An exposed β-strand beside a helix poses a double problem for a binder: its backbone needs hydrogen-bond partners, while the surrounding surface mixes greasy side chains with charged ones that are costly to bury. This was the site on ribosome-binding factor A from Candidatus Doudnabacteria, and the binder was a 121-residue nanobody. Every structure and outcome described here came from computation, and none was checked by experiment.

Target sequence: MSRRTEKVASLIQHEVGEFIIKLELPALTTISKVEITPDLKWGKLWVTVMGDDKEQKEVLSILGENLPELQRSLNQKLEMKFVPRIKFVLDHGEEYAAKINELLRKAHESR

Starting nanobody: QVQLQESGGGVVGPGGSLRLACAFSGRTSGILEVAWFRQTPGEERDFVAAIRSSDGSTSYGDFVEGRFTITRDNAKNTVNLQMNFLKPEDTADYYCAAETLEYPGVVTIYWGQGTQVTVSS

Co-folded model of the target and the binder:
């Protein structure tokens, strides 16, 4: 990822993080990574949702409903010629096992 | 809600071939892309290959060097990875993943449980 895309990714991650807090989602939701295409047209916002299946579906619904507003906010705040079109990506699976108990992350580091 | 199950792993000598299959079931109509990743203990997952549902376009990780081919069989709801000219470095757990559309602009990644490939001299 180029230095330009890394700068854009950092700006987006900051703004989306603030936006998500304001949504008061029914489960803890964080942005774990932002990936921007080299042409700056697209951005993937990788999200982590700490909830059961019902809560995760509700979060995804709320994110989808509010995505146009978030996109407009990004377009206004980033003061750039080209602001990437964003989408949310939930990584459903591997991440949960690692997270839940490694609160515990004691000696055994399996992933 | 998509379930993925890998199969086809095993033990093979250097230069040999294996064919992995990823079978998906459940709500398969929303699948946008299916990919293979591989992982060795203590490392992050490496991208191997992907195939896009919309136009069948494919992409490969650099280390593949033309040795692997990803294909999709819509009739069987499978994505296959043909692996030729295998090297000891290809030894890993191989996982398939599906990028699935949930809402406009919102996708979920579902993973299979993995299948072991061992290339031993």
């Amino acid at each position: 990822m180029s230095r330009r895309t890394e700068k854009v990714a950092s700006l987006i991650q900051h703004e989306v993080g603030e936006f998500i807090i304001k949504l008061e989602l029914p489960a803890l939701t964080t942005i774990s990574k932002v990936e921007i295409t080299p042409d700056l047209k697209w951005g993937k916002l990788w999200v982590t949702v700490m909830g059961d299946d019902k809560e995760q579906k509700e979060v995804l619904s709320i994110l989808g409903e509010n995505l146009p507003e978030l996109q407009r906010s990004l377009n206004q705040k980033l003061e750039m010629k080209f602001v990437p079109r964003i989408k949310f990506v939930l990584d459903h699976g591997e991440e949960y096992a690692a997270k839940i108990n490694e609160l515990l992350r004691k000696a055994h580091e399996s992933r | 809600q998509v379930q993925l199950q890998e199969s086809g792993g095993g033990v093979v000598g250097p230069g040999g071939s294996l064919r992995l299959a990823c079978a998906f079931s459940g709500r398969t109509s929303g699948i946008l892309e299916v990919a293979w990743f591989r992982q060795t203990p203590g490392e992050e997952r490496d991208f191997v290959a992907a195939i896009r549902s919309s136009d069948g376009s494919t992409s490969y990780g650099d280390f593949v060097e033309g040795r692997f081919t990803i294909t999709r069989d819509n009739a069987k709801n499978t994505v296959n990875l043909q692996m030729n000219f295998l090297k000891p470095e290809d030894t890993a757990d191989y996982y398939c993943a599906a990028e699935t559309l949930e809402y406009p602009g919102v996708v979920t990644i579902y993973w299979g449980q993995g299948t072991q490939v061992t290339v031993s001299s």

Numbering runs sequentially along each chain and follows no antibody scheme. In the starting model, the nanobody's CDR3 ran alongside the target strand, pairing backbones with Phe88, Leu90 and His92 and reaching across to the helix at Leu60. Each mutant was compared with its parent, the best design up to that point. All changes were to the binder, in CDR3 unless noted.

## Mutant 1: R52L+V107I

Arg52, in CDR2, had no steady target contact, while Val107 paired with the backbone of the target's Phe88 and Leu90 and rested against Val89. The predicted effect of R52L+V107I was to reduce binding relative to the parent. The model could not place the mutant reliably, leaving it unclear whether the bulkier strand residue or the lost CDR2 charge mattered.

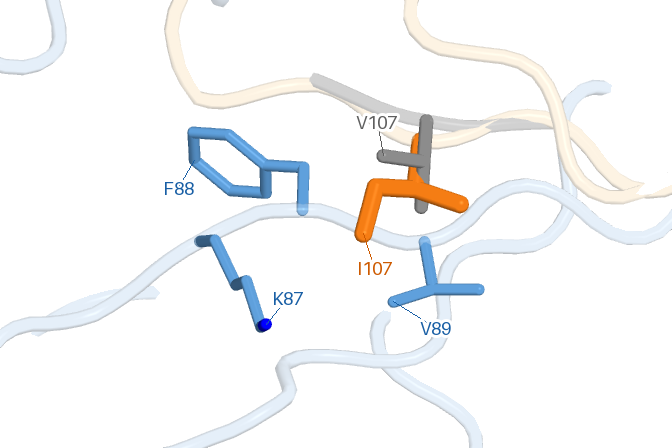
V107I near the target's Lys87, Phe88 and Val89, with the old side chain gray, the new one orange and target residues blue. Dashes in these pictures mark polar contacts in a single prediction; the text counts only contacts that most of the models share.

## Mutant 2: E99D+V106D+V107I+T108A

Glu99 formed a salt bridge with the target's Lys87, Val106 lay against Leu60 and Phe88, Val107 paired with the strand, and Thr108 touched Leu90 and His92. The binder with these changes was predicted to underperform the parent. No trustworthy pose emerged. A carboxylate at 106, facing two hydrophobic residues, was a plausible cause, though it was not tested alone.

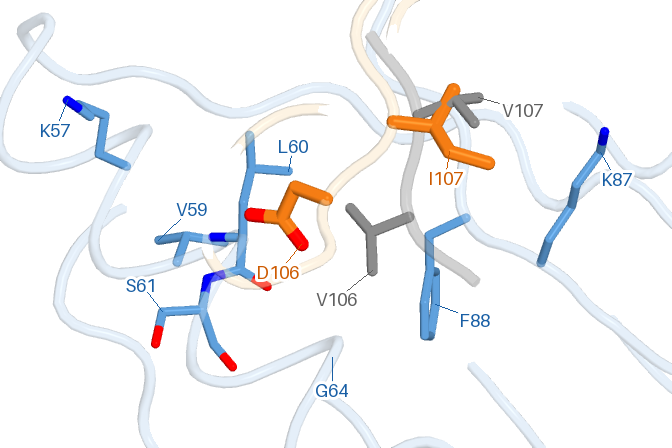
V107I and V106D laid onto the parent's pose, near the target's Leu60, Lys87 and Phe88.

## Mutant 3: G105T+Y110L

Gly105 made a backbone hydrogen bond to the target's Phe88, and Tyr110 leaned on His92. On this prediction, G105T+Y110L would make binding weaker. The mutant's position was uncertain. Glycine can adopt backbone angles that threonine resists, which may have mattered where the loop joined the strand.

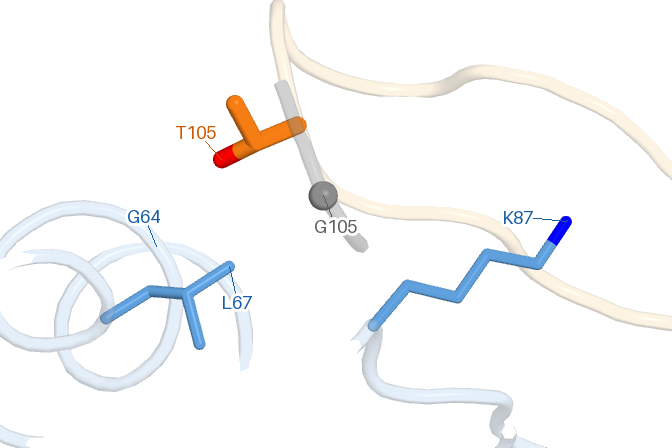
G105T laid onto the parent's pose, beside the target's Gly64, Leu67 and Lys87.

## Mutant 4: V107N+T108F+I109D+Y110H

Binder residues 107 to 110 followed the target from Phe88 to His92. Among them, Ile109 touched Trp46, Val89 and Asp91 and paired with the backbone of Leu90 and His92. What this mutant did to modelled binding was reduce it. It had no dependable pose. Asp109 would have replaced a hydrophobic contact with a negative charge near the target's Asp91, one likely liability among the changes.

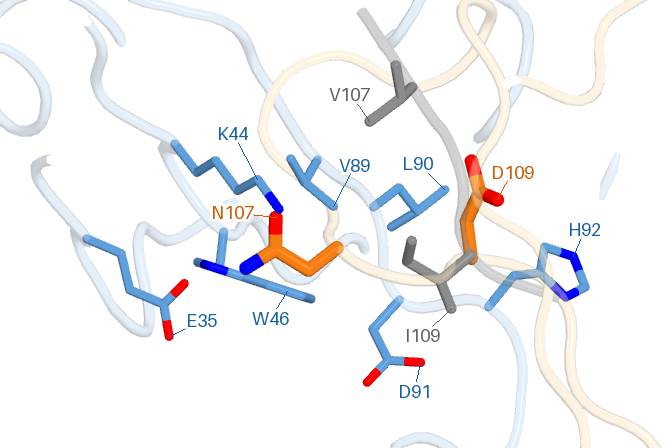
I109D and V107N laid onto the parent's pose, near the target's Trp46, Val89 and Asp91.

## Mutant 5: E102D+G105P+T108L+Y110L

Glu102 touched the target's Leu60, Gly105 bonded to Phe88, Thr108 met Leu90 and His92, and Tyr110 also met His92. The mutant underperformed the parent in the calculation, and its placement was unresolved. Proline lacks an amide hydrogen and restricts the backbone, so Pro105 may have disturbed the entry to the strand.

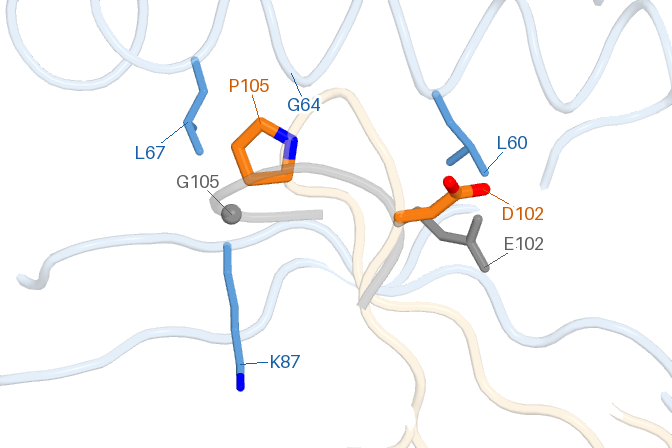
G105P and E102D laid onto the parent's pose, near the target's Leu60, Gly64 and Leu67.

## Mutant 6: Y103R+G105L+V106L+Y110T

Tyr103 lay on the target helix at Leu60 and Ser61, Gly105 and Val106 both engaged Phe88, and Tyr110 touched His92. Together, the changes were predicted to make binding weaker. No convincing complex was obtained. Larger residues at both 105 and 106 might have crowded the space between helix and strand.

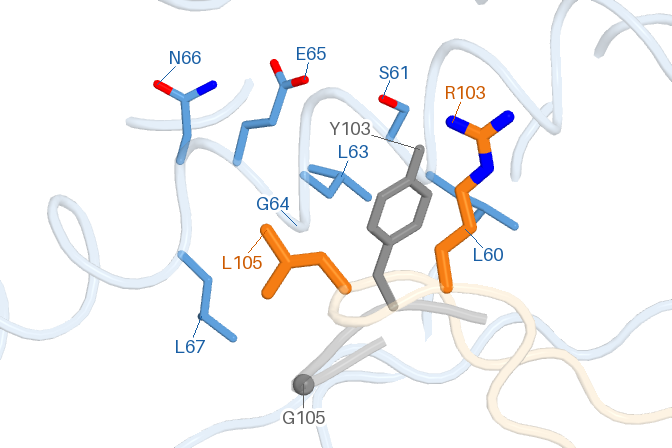
G105L and Y103R laid onto the parent's pose, along the target helix from Leu60 to Leu67.

## Mutant 7: E99W+G105P

Glu99 supplied the salt bridge to the target's Lys87, and Gly105 the hydrogen bond to Phe88. The computed effect of E99W+G105P was to reduce binding. The model found no reliable arrangement. Tryptophan could not keep the charge pair and proline would stiffen the loop, so either could have been responsible.

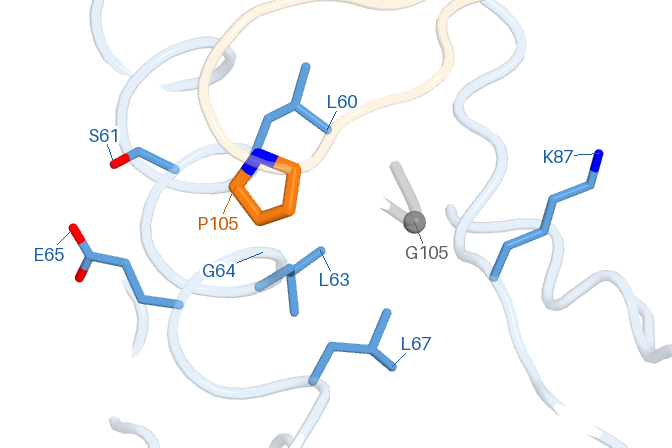
G105P laid onto the parent's pose, near the target's Gly64, Leu67 and Lys87.

## Mutant 8: P104S+G105E

Pro104 only grazed the target's Gly64 and Leu67, next to Gly105 and its bond to Phe88. The binder with P104S+G105E was expected to underperform the parent. Its pose was also doubtful. Proline followed by glycine often shapes a tight turn, and replacing both may have lost that shape.

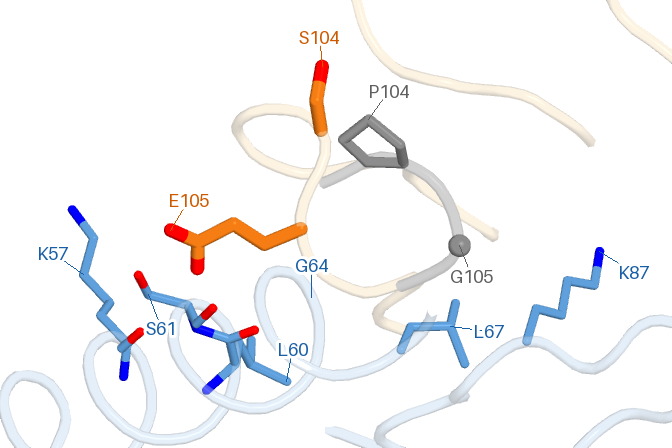
G105E and P104S laid onto the parent's pose, near the target's Gly64, Leu67 and Lys87.

## Mutant 9: G105L+T108A+I109V+Y110M

Gly105 bonded to the target's Phe88, Thr108 touched Leu90, Ile109 reached Trp46 and Val89, and Tyr110 lay against His92. On this prediction, the changes would make binding weaker. No contacts could be assigned with confidence. Smaller side chains at 108 and 109 would cover less hydrophobic surface, but the loss of Gly105 could equally have explained the result.

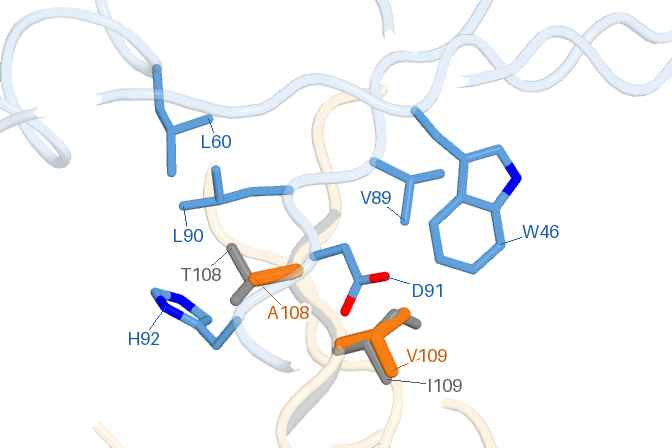
I109V and T108A near the target's Trp46, Val89, Leu90 and His92.

## Mutant 10: Y103W+G105S+T108V+Y110W

Tyr103 contacted the target helix, while Gly105, Thr108 and Tyr110 lay along the stretch from Phe88 to His92. Their replacement reduced predicted binding and left the pose undetermined. Even a small serine may have been awkward at 105, although the two bulky tryptophans clouded that inference.

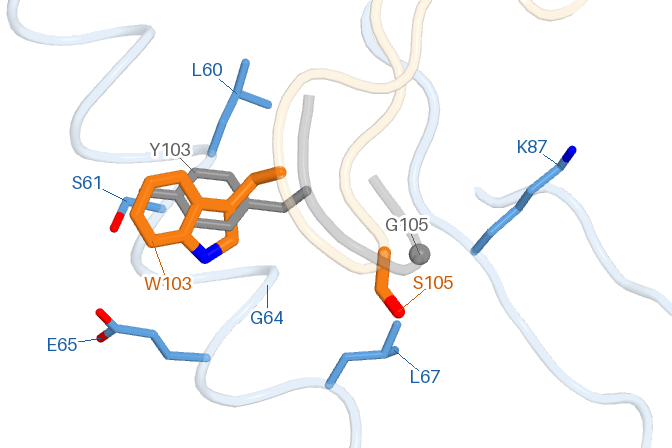
Y103W and G105S laid onto the parent's pose, near the target's Leu60, Ser61 and Gly64.

## Mutant 11: V107S+T108I

Val107 paired with the target's Phe88 and Leu90 and touched Val89, and Thr108 met Leu90 and His92. The binder with V107S+T108I was predicted to outbind the parent, and it became the new parent.

Ser107 gave up the Val89 contact but kept the backbone bonds. Ile108 retained Leu90 and His92 and also reached Leu60. Side chains alternate faces along a strand, and 108 pointed toward the target's two leucines, where a larger hydrocarbon should suit better than threonine's hydroxyl. That was a likely source of the gain, although the two changes were not separated.

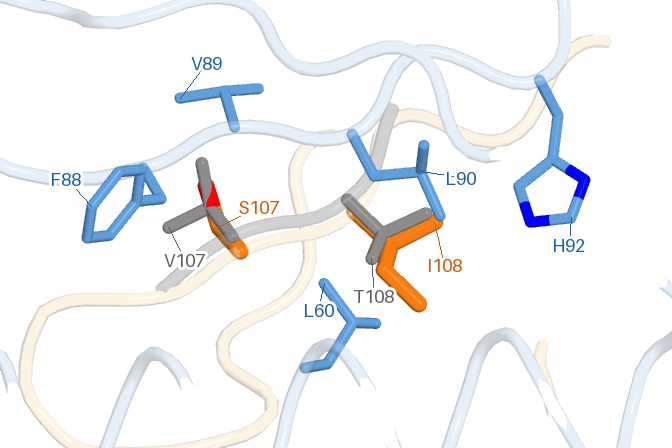
V107S and T108I against the target's Leu60, Phe88, Val89, Leu90 and His92.

## Mutant 12: Y103P+Y110H

In the new parent, Tyr103 still lay on the target's Leu60 and Ser61, while Tyr110 only brushed His92. On this prediction, Y103P+Y110H would make binding far weaker. The mutant could not be positioned with any certainty. A proline directly before Pro104 may have locked the loop into an unsuitable shape.

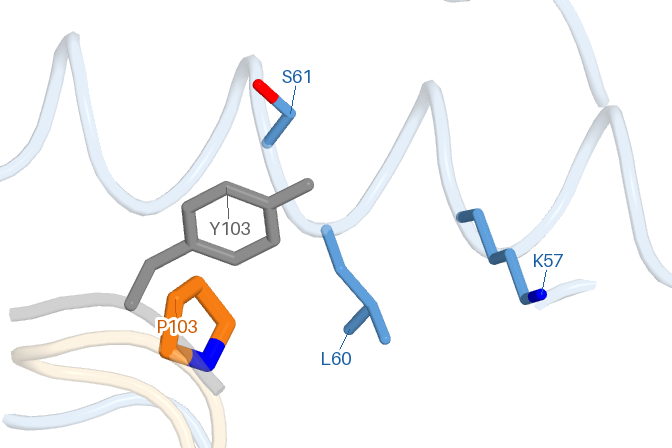
Y103P near the target's Lys57, Leu60 and Ser61.

## Mutant 13: L101E+E102F

Neither Leu101 nor Glu102 held a steady target contact in this parent. The predicted effect of L101E+E102F was to improve binding, and both changes were carried forward.

Glu101 made no lasting contact, but Phe102 settled against the target's Lys57, Leu60 and Ser61. The pose shifted: the binder's Tyr103 moved from Leu60 and Ser61 to Gly64 and Glu65, and Glu99 lost a salt bridge that it had made with Lys44 in the parent. An aromatic ring can cover both a leucine and the hydrocarbon stem of a lysine, which probably outweighed those losses. An indirect contribution from Glu101 remained possible.

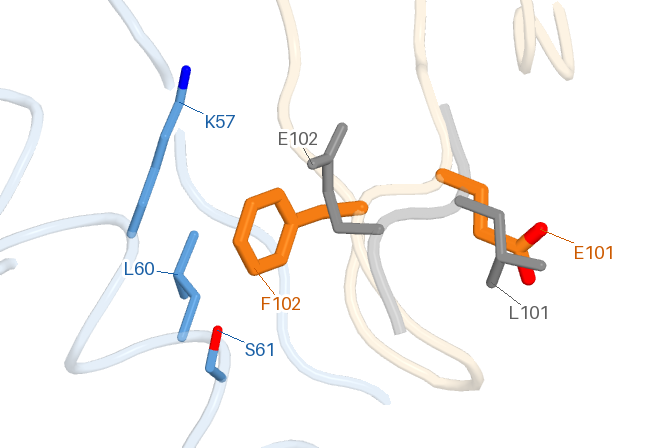
E102F and L101E, shown with the target's Lys57, Leu60 and Ser61.

## Mutant 14: V106I+S107F

Val106 sat against the target's Leu60 and Phe88, and Ser107 paired with the backbone of Phe88 and Leu90. The binder with V106I+S107F underperformed the parent in the model.

Ile106 added contacts with Leu63 and Gly64, and Phe107 touched Lys87 and Val89 while keeping the backbone bonds. These contacts did not explain the decline, though the added bulk may have strained the fit.

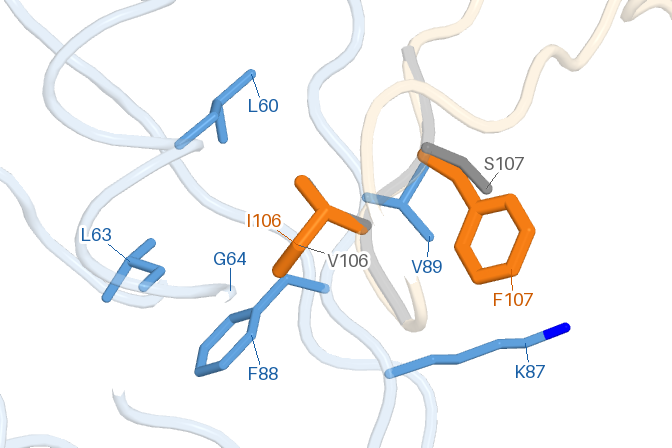
S107F and V106I among the target's Leu60, Leu63, Lys87, Phe88 and Val89.

## Mutant 15: G105P+V106E

Gly105 bonded to the target's Phe88, and Val106 touched both that residue and Leu60. The pair of changes was predicted to make binding far weaker. No credible pose remained. The mutant combined a rigid residue at 105 with a charge facing hydrophobic surface, two probable liabilities seen separately in earlier mutants.

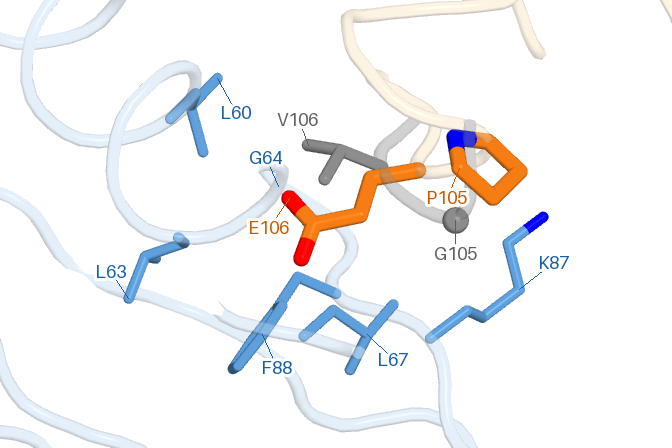
V106E and G105P laid onto the parent's pose, near the target's Leu60, Leu63 and Phe88.

## Mutant 16: G30A+R52K+T100S+Y103V

Gly30 in CDR1, Arg52 in CDR2 and Thr100 had no steady target contacts, while Tyr103 rested on the target's Gly64 and Glu65. What this mutant did to predicted binding was improve it, and all the changes were kept.

Ala30, Lys52 and Ser100 made no persistent contacts either, and Val103 only skimmed Leu60 and Gly64. The pose shifted, and the binder's framework Gln1 gained a hydrogen bond to the target's Lys57. A smaller residue at 103 may have let the loop reseat, but no single change could be credited.

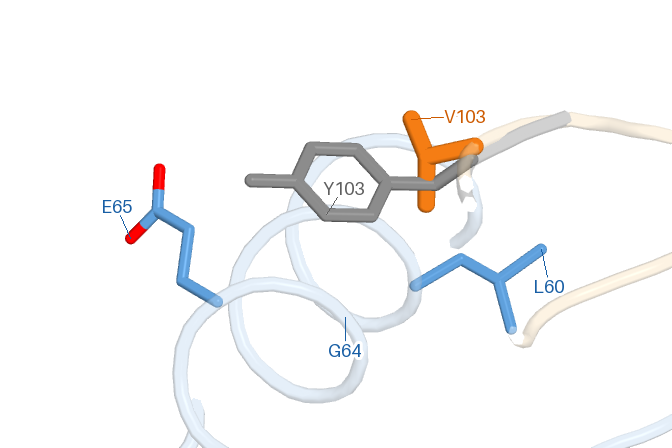
Y103V near the target's Leu60, Gly64 and Glu65.

## The resulting design and what the target wants

Mutant 16 was the best design overall, combining G30A+R52K+T100S+L101E+E102F+Y103V+V107S+T108I. It was predicted to bind far better than the starting nanobody, with moderate confidence in the modelled interface.

Final nanobody: QVQLQESGGGVVGPGGSLRLACAFSGRTSAILEVAWFRQTPGEERDFVAAIKSSDGSTSYGDFVEGRFTITRDNAKNTVNLQMNFLKPEDTADYYCAAESEFVPGVSIIYWGQGTQVTVSS

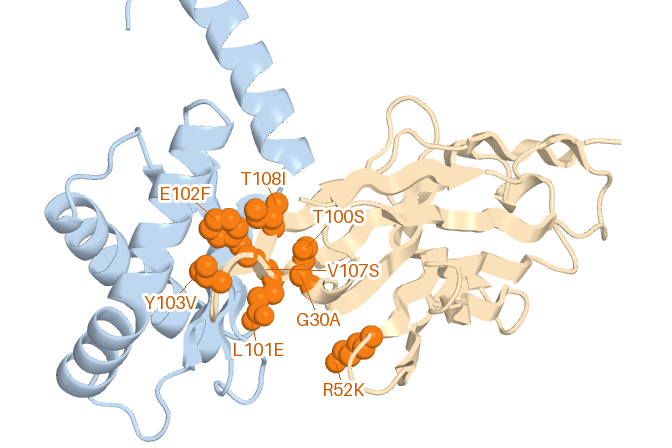
The whole final complex, with the target pale blue, the binder pale orange and side chains that differ from the start as orange spheres.

The predictions favored a CDR3 that paired with the target's Phe88, Leu90 and His92 through the backbone of Gly105, Ser107 and Ile109. They also favored hydrophobic cover for the target's Leu60, supplied by an aromatic ring at 102, a compact valine at 106 and an isoleucine at 108. On the strand's other face, Ile109 covered the target's Trp46 and Val89, and a small polar residue sufficed at 107, where serine ultimately hydrogen-bonded to Lys87. Position 103 did not need a ring once Phe102 was present. Around this core, the binder's Glu99 formed a salt bridge with Lys87, Gln1 bonded to Lys57, Trp111 bonded to Asp91, and Tyr110 lay against His92.

The predictions disfavored every mutant that replaced Gly105 or Tyr110, as well as those with an acid at 106 or 109, proline at 103, or extra bulk at both 106 and 107. Each of these changes came with others, so the warnings apply most firmly to the combinations tried.